Q: The surface this nanobody covers is a patch of helix and loop, mostly near the N-terminus of a GNAT family acetyltransferase from Clostridia.

The target sequence is: MAMIDPNGIMPLNFFKYKGVYTGQHNGMRYMLKQTGEKPDLKLSACVWRGPYASCAVKEEDKTTEIFELTEDGRLAAVEWIRQQYESRLDYWKAAPSIKDAVPIVHE

The starting nanobody is: EVQLLESGGGLVQPGGSLRLSCAASGFTISKYDISWVRQAPGKGPEWVSGIYPRYRKTYYADSVKGRFTISRDNSKNTLYLQMNSLRAEDTAVYYCARDDYDDEYDDDLGDYRGQGTLVTVSS

In silico complex, binder last:
């Protein structure tokens, strides 16, 4: 079974009805959700280094790719997330735990 | 013609149970991704649960996981939703919705749906 398995991720209809799926793997956080406007709805895949939730992370620290809102698109999005993890292993492993995280104080 | 007919809704107290049915005609229910979707007054549709026929796998929204069970009876061409431990926030019109992977998505609860069945959870 793949490390991030499409059958372990919510099915296409979940996203068609505006479901938001988040997960994590060894320091990488990720999110799948519907994006865009009718009739051009798409599936957004986004990854970032934990431990913070998406809303606490600057957009410049996120990597996002857009896929078709179809089953083929869902499968491609999951594969893209796996590739993001595998391409930057040390970066993800360096993510602090939530209890070790410190705020940025000089801004 | 493709038709879906939801039934089994009603008024129930918090903590109660209901079983919803979705009778399908015009297609074989076991061959399609079928979902339960609900719409509370004044809100957009919310996906609740789905059955994925290729791997006989079922999925649930986090808000209902452990309380709701989706199932089907292929001999009756019918989908079910067993709802236990009902809460006030479960109050909604419940629809079953079929989606063809190749068809254009519609905000009116997917490609095909019935008229819905009202579930009211009130103390």
């Amino acid at each position: 079974m793949a490390m991030i398995d499409p059958n372990g991720i919510m099915p296409l209809n979940f996203f068609k009805y505006k479901g938001v799926y988040t997960g994590q793997h060894n320091g990488m956080r990720y999110m799948l959700k519907q994006t865009g406007e009718k009739p051009d709805l798409k599936l957004s895949a986004c990854v970032w280094r934990g431990p913070y939730a998406s809303c606490a992370v600057k957009e410049e620290d996120k990597t996002t790719e857009i896929f078709e809102l179809t089953e083929d698109g869902r499968l491609a999005a999951v594969e893209w997330i796996r590739q993001q993890y595998e391409s930057r292993l040390d970066y993800w492993k360096a993510a602090p735990s939530i209890k070790d995280a410190v705020p940025i104080v000089h801004e | 013609e493709v038709q879906l007919l939801e039934s089994g809704g009603g008024l129930v107290q918090p903590g109660g149970s209901l079983r919803l049915s979705c009778a399908a005609s015009g297609f074989t229910i076991s061959k399609y991704d079928i979902s339960w979707v609900r719409q509370a007054p004044g809100k957009g549709p919310e996906w609740v649960s789905g059955i994925y026929p290729r791997y006989r796998k079922t999925y649930y929204a986090d808000s209902v996981k452990g309380r709701f069970t989706i199932s089907r009876d292929n001999s009756k061409n019918t989908l079910y939703l067993q709802m236990n431990s009902l809460r006030a926030e479960d109050t909604a019109v419940y629809y079953c919705a079929r989606d063809d992977y190749d068809d254009e998505y519609d905000d009116d609860l997917g490609d095909y749906r019935g008229q819905g069945t009202l579930v009211t959870v009130s103390s």

What meets what?

A: Numbered sequentially along each chain, binder framework residues V37, P45 and W47 lie against target Y17, with W47 also covering M10, N13 and F14. CDR2 meets target N7, M10, P11 and E71, while CDR3 reaches L12, K16 and K38, among others. All structures and binding effects here are a prediction model's educated guesses, not measurements.

Q: Binder D33, in CDR1, grazes target N13. Is the D33Q mutant predicted to bind less well than its parent, the best design so far?

A: No, about as well, so the parent stays. Glutamine rests against target P11, apparently adding little.

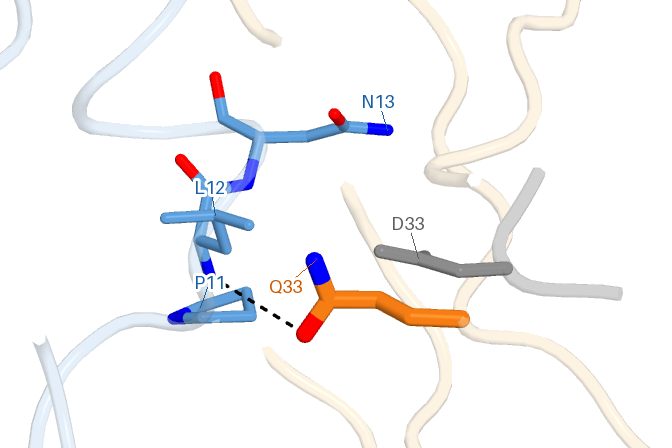
D33Q near target P11, L12 and N13, with the old side chain gray, the new one orange and target residues blue. In every panel, a dashed line is a polar contact in that particular model; the text follows the consensus of the predictions, so the two can differ.

Q: S35, also in CDR1, hydrogen-bonds to target N13. Is S35R an upgrade?

A: No, a large predicted downgrade. No reliable binding pose emerges. Arginine is probably too long for the space serine occupies.

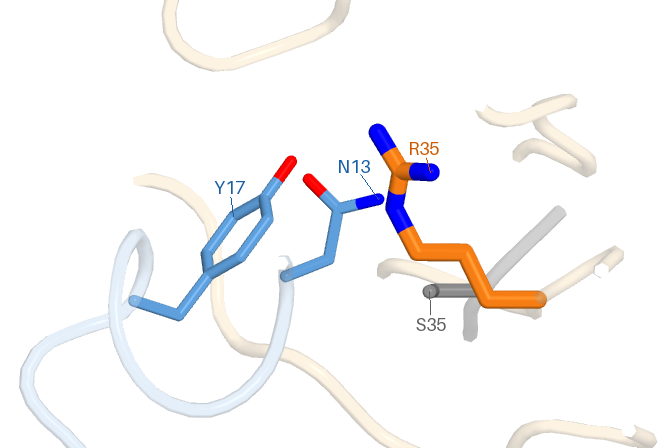
S35R beside target N13 and Y17.

Q: Y59, in CDR2, hydrogen-bonds to the target's N7 backbone and lies against M10 and P11. Does Y59D bind less or more avidly than the parent?

A: Far less avidly, by prediction. The binder cannot be placed with confidence. Aspartate likely lacks both the reach for that bond and a ring to cover those nonpolar residues.

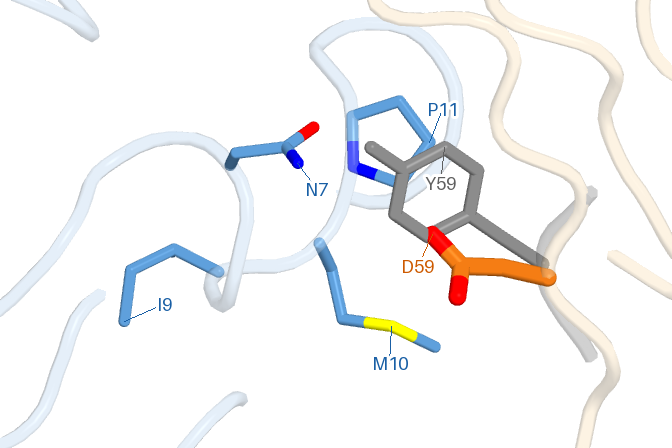
Y59D with target N7, M10 and P11.

Q: Binder D33 grazes target N13, R54 in CDR2 grazes E71, and the backbone of L109 in CDR3 hydrogen-bonds to Y17. With D33P, R54Q and L109W, does the binder hold on any differently?

A: Not really; the predicted hold is much as before. P33 and Q54 make no lasting contact. W109 keeps the backbone bond, which needs no particular side chain.

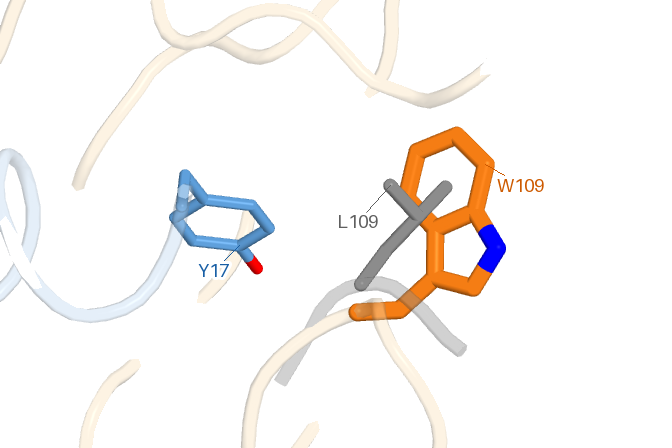
L109W next to target Y17.

Q: If the parent acquires S35T, changing the serine bonded to target N13, which way would binding move?

A: Probably nowhere; the prediction stays flat. T35 only brushes N13, while binder D99 gains a hydrogen bond to N13 and loses its salt bridge to target K16. A small side chain seems tolerable here.

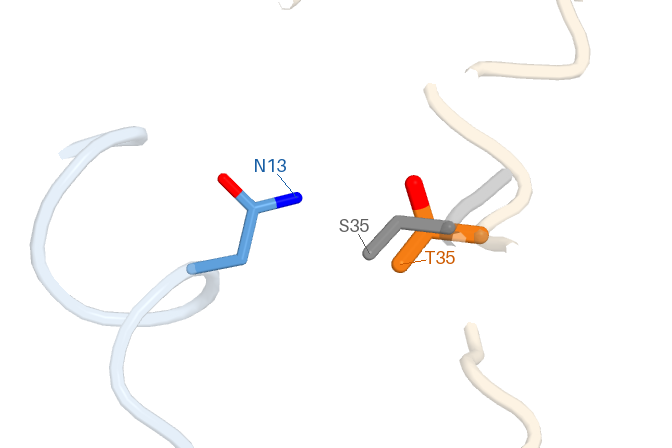
S35T beside target N13.

Q: Binder D33 grazes target N13, Y59 holds N7, M10 and P11, and Y105 in CDR3 has no stable partner. If D33G, Y59M and Y105L were the only differences, would binding remain the same?

A: No, it is predicted to decrease. The pose becomes uncertain. Losing Y59's ring and hydroxyl is a plausible cause, though the swaps aren't separated.

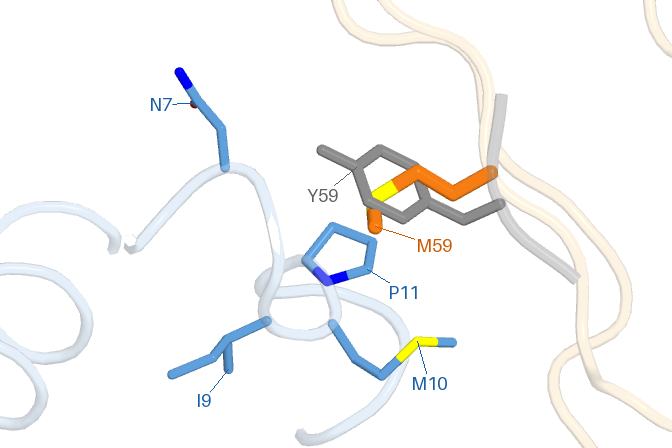
Y59M with target N7, M10 and P11.

Q: D99, in CDR3, lies against target N13 and salt-bridges K16. Does D99N bind less well when joined by Y59D, at target M10 and P11, and L109F, at Y17?

A: Yes, far less well in the model. No trustworthy pose remains. Y59D alone does similar damage, so this says little about its companions.

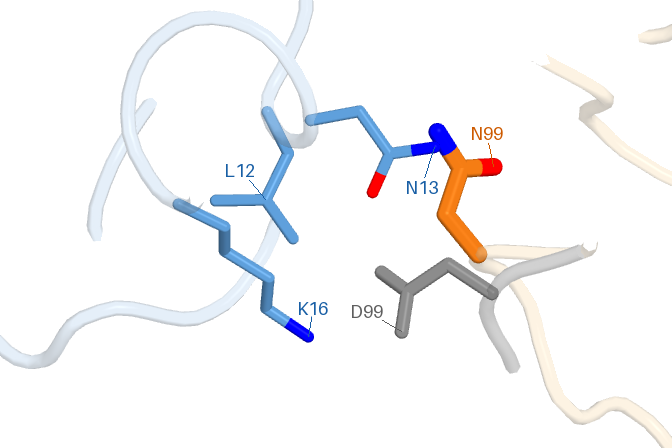
D99N laid onto the parent's pose, near target L12, N13 and K16.

Q: K57, in CDR2, hydrogen-bonds to the target's N7 backbone, E104 in CDR3 has no stable partner, and L109 bonds through its backbone to target Y17. Is K57R with E104D and L109P an upgrade?

A: Yes, a predicted upgrade, and this mutant becomes the parent. R57 keeps the bond and also lies against N7, P109 nestles against target K16 and Y17, and D104 stays free. Arginine's broad tip and proline's rigid ring may improve the fit, but no swap can be credited alone.

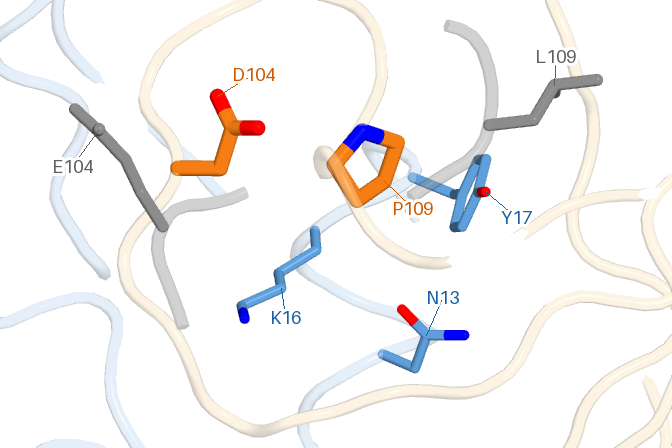
L109P and E104D with target N13, K16 and Y17, the old binder laid onto the new pose.

Q: Binder Y105 now skims target P39 and L41. Does Y105I bind less or more avidly?

A: About equally, by prediction. I105 has no lasting contact, binder W47 picks up target P11, and P109 loses K16. The tyrosine seems dispensable.

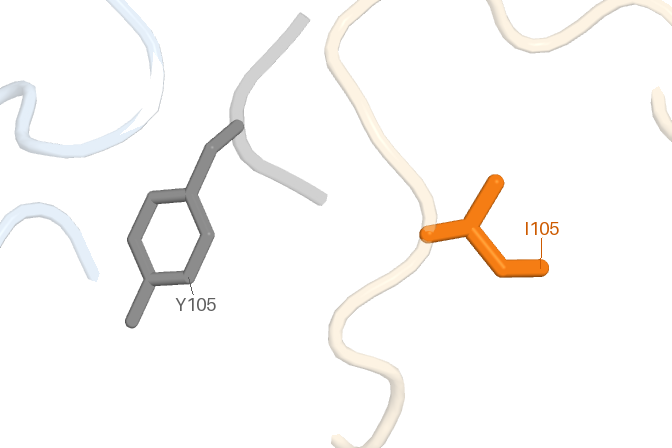
Y105I, the old binder laid onto the new pose, with no target residue close enough to draw.

Q: In CDR2, Y52 rests on target P11 and R54 grazes E71, while A97 in CDR3 grazes Y17. With Y52L, R54G and A97I, does the hold change?

A: Not really, according to the model. L52 only brushes P11, G54 makes no stable contact, and binder Y55 loses a hydrogen bond to E71. However, I97 settles against Y17 and W47 against P11, so gains may offset losses.

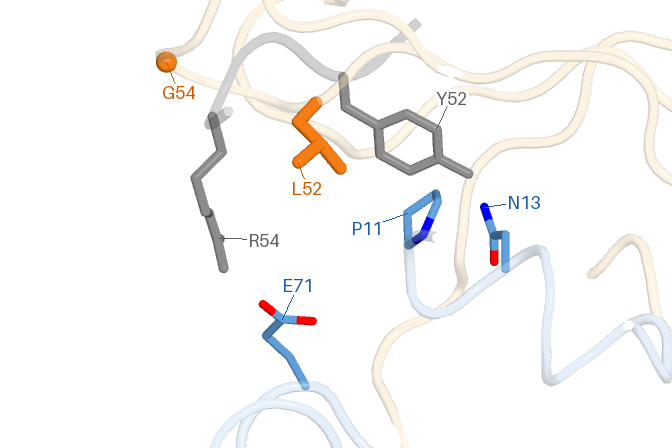
Y52L and R54G with target P11, N13 and E71.

Q: D111, in CDR3, has no stable partner. If the parent acquires D111K, where would binding move?

A: Probably nowhere; computed binding is level. Lysine finds no partner either, though binder W47 gains target P11. Charge here seems unimportant in this parent.

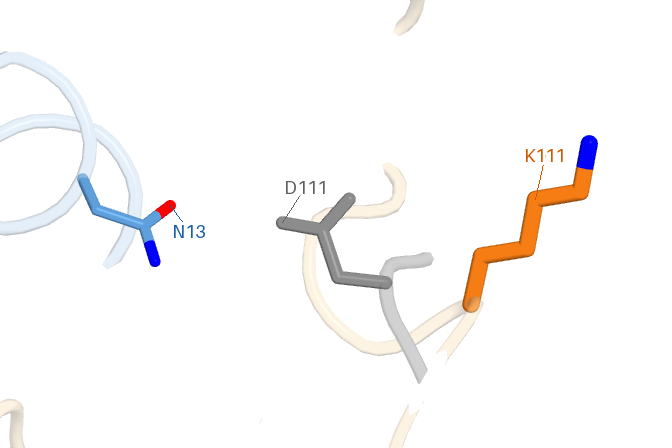
D111K near target N13.

Q: Binder D99 touches target N13 and salt-bridges K16. With D99Q as the only difference, would binding remain the same?

A: Yes, it is expected to stay about the same. Q99 still touches N13 but lacks the bridge, which therefore looks optional. Binder D111 gains a hydrogen bond to target Y17, while P109 loses K16.

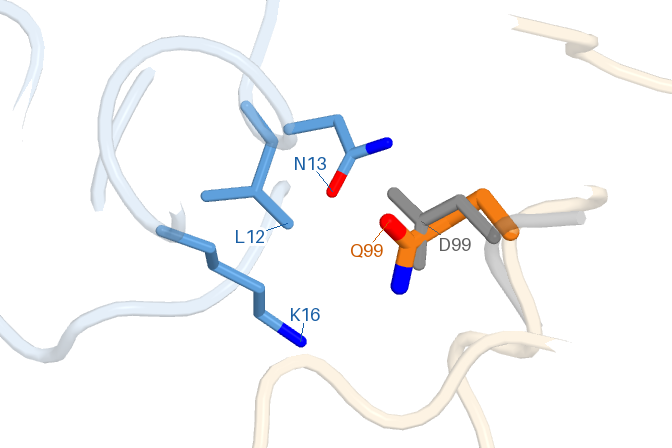
D99Q with target L12, N13 and K16.

Q: D33 and I34, in CDR1, have no lasting contacts, while P109 lies against target K16 and Y17. Does a mutant with D33Q, I34T and P109F bind less well?

A: Yes, less well, by prediction. Its pose is unreliable. Phenylalanine may suit this spot poorly, but tryptophan is tolerated there in an earlier mutant, so the cause remains unclear.

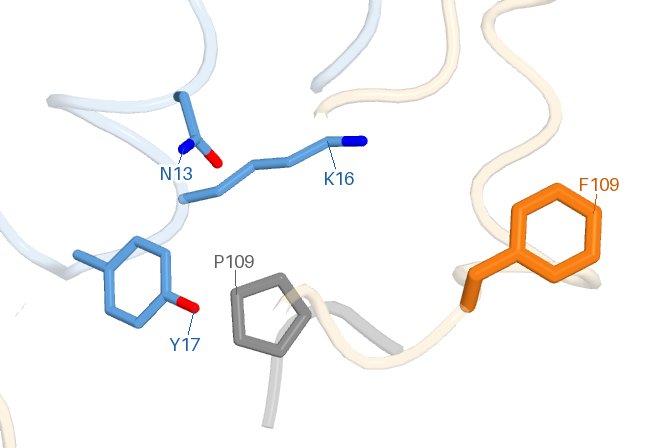
P109F laid onto the parent's pose, near target N13, K16 and Y17.

Q: Binder Y59 still bonds to target N7 and covers M10 and P11. Is Y59R an upgrade?

A: No, a steep predicted downgrade. The model finds no convincing placement. Arginine has length and hydrogen-bond donors, but its charged tip probably substitutes poorly for an aromatic ring on this nonpolar patch.

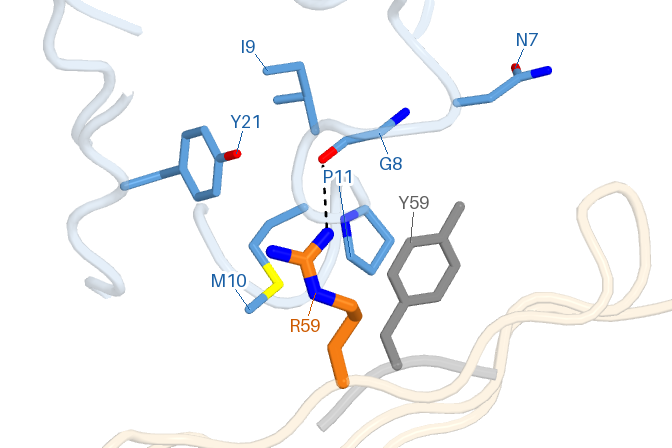
Y59R with target N7, M10, P11 and Y21.

Q: In CDR3, D106 skims target K38 and L41, P109 meets K16 and Y17, and D111 is unpartnered. Do D106Y, P109N and D111N make binding less or more avid?

A: Neither; modelled binding is about equal. Y106 reaches target L69, N111 hydrogen-bonds to N13 and Y17, and W47 gains P11, but N109 only brushes Y17. These changes may cancel.

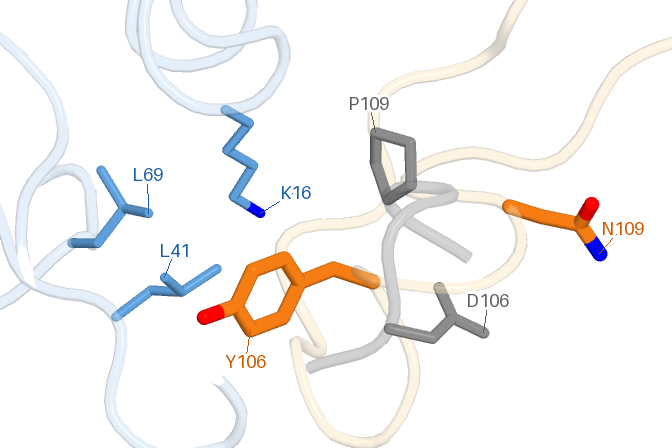
P109N and D106Y with target K16, L41 and L69, the old binder laid onto the new pose.

Q: Binder Y59 holds target N7, M10 and P11. In CDR3, D102 is unpartnered and D103 skims target L69 and T70. With Y59N, D102T and D103E, does the binder hold on differently?

A: Yes, it loses much of its predicted hold. There is no dependable pose. Replacing Y59 is the likeliest cause, since asparagine is short and polar.

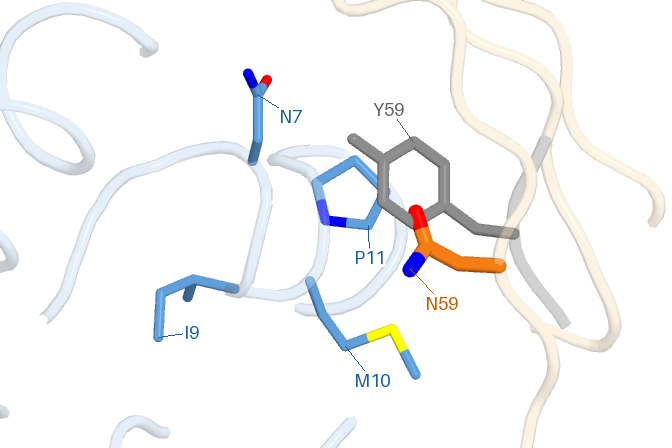
Y59N with target N7, M10 and P11.

Q: Binder I34 has no lasting target contact. If the parent acquires I34T alone, which way would binding move?

A: Sharply upward, the model predicts, and this becomes the parent. T34 has no stable contact either, but binder W47 gains target P11, R57 salt-bridges D5, and D106 makes a backbone hydrogen bond with K16. This position usually faces the nanobody's core, so a smaller residue may reseat the loops; its own contacts don't explain the gain.

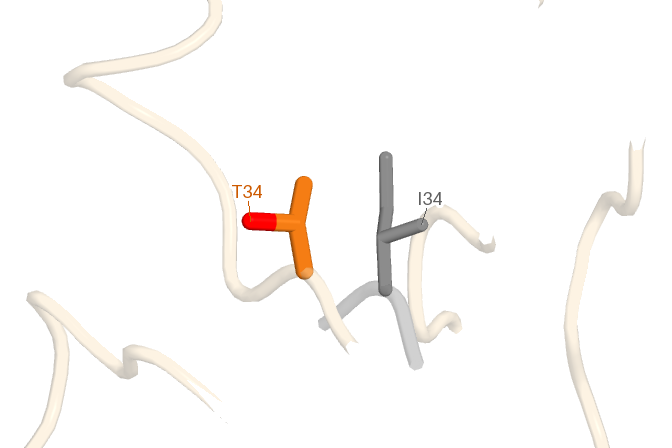
I34T, with no target residue close enough to draw.

Q: Binder Y59 keeps its contacts with target N7, M10 and P11, D99 now grazes N13, and D111 rests on and hydrogen-bonds to Y17. With Y59N, D99I and D111S, would binding remain the same?

A: No, it is predicted to fall greatly. No credible pose appears. Losing Y59 probably dominates, though losing D111's contact could contribute.

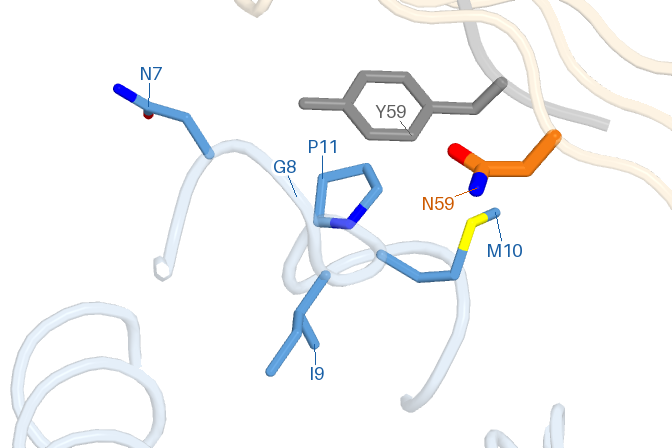
Y59N amid target N7, G8, I9, M10 and P11.

Q: Which design comes out best?

A: The one carrying I34T, K57R, E104D and L109P, predicted to bind far better than the start, with a confidently modelled interface.

Its sequence is: EVQLLESGGGLVQPGGSLRLSCAASGFTISKYDTSWVRQAPGKGPEWVSGIYPRYRRTYYADSVKGRFTISRDNSKNTLYLQMNSLRAEDTAVYYCARDDYDDDYDDDPGDYRGQGTLVTVSS

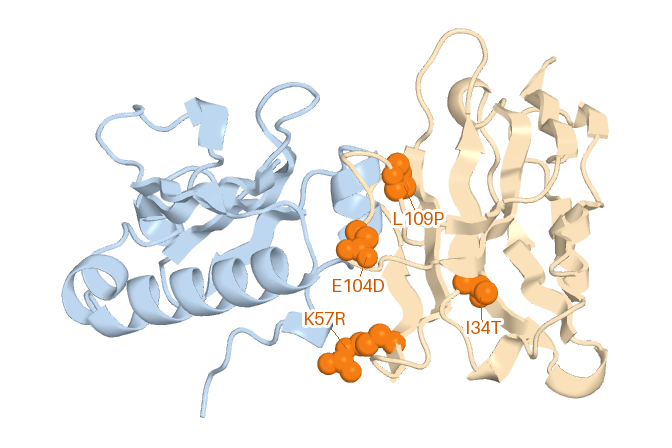
The whole final complex, target pale blue and binder pale orange, with side chains that differ from the start as orange spheres.

Q: What does this target want from a binder?

A: The predictions favor tyrosine at binder position 59, bonding to the target's N7 backbone and covering M10 and P11. They retain nonpolar V37, P45 and W47 around target Y17, though these go unvaried. They favor R57, by target D5 and N7, together with P109, by K16 and Y17, although proline is not indispensable. Threonine at 34 appears to help indirectly, but not when combined with D33Q and P109F.

In the final model, binder Y55 also hydrogen-bonds to target E71 and R74, while the acidic CDR3 uses D107 to grip the target's K38 to L41 loop, D108 to salt-bridge K38, and D111 to bond to Y17. Binder positions 33, 99 and 105 each tolerate a swap without gain. The predictions argue for keeping position 35 small, avoiding arginine there, and above all leaving Y59 in place.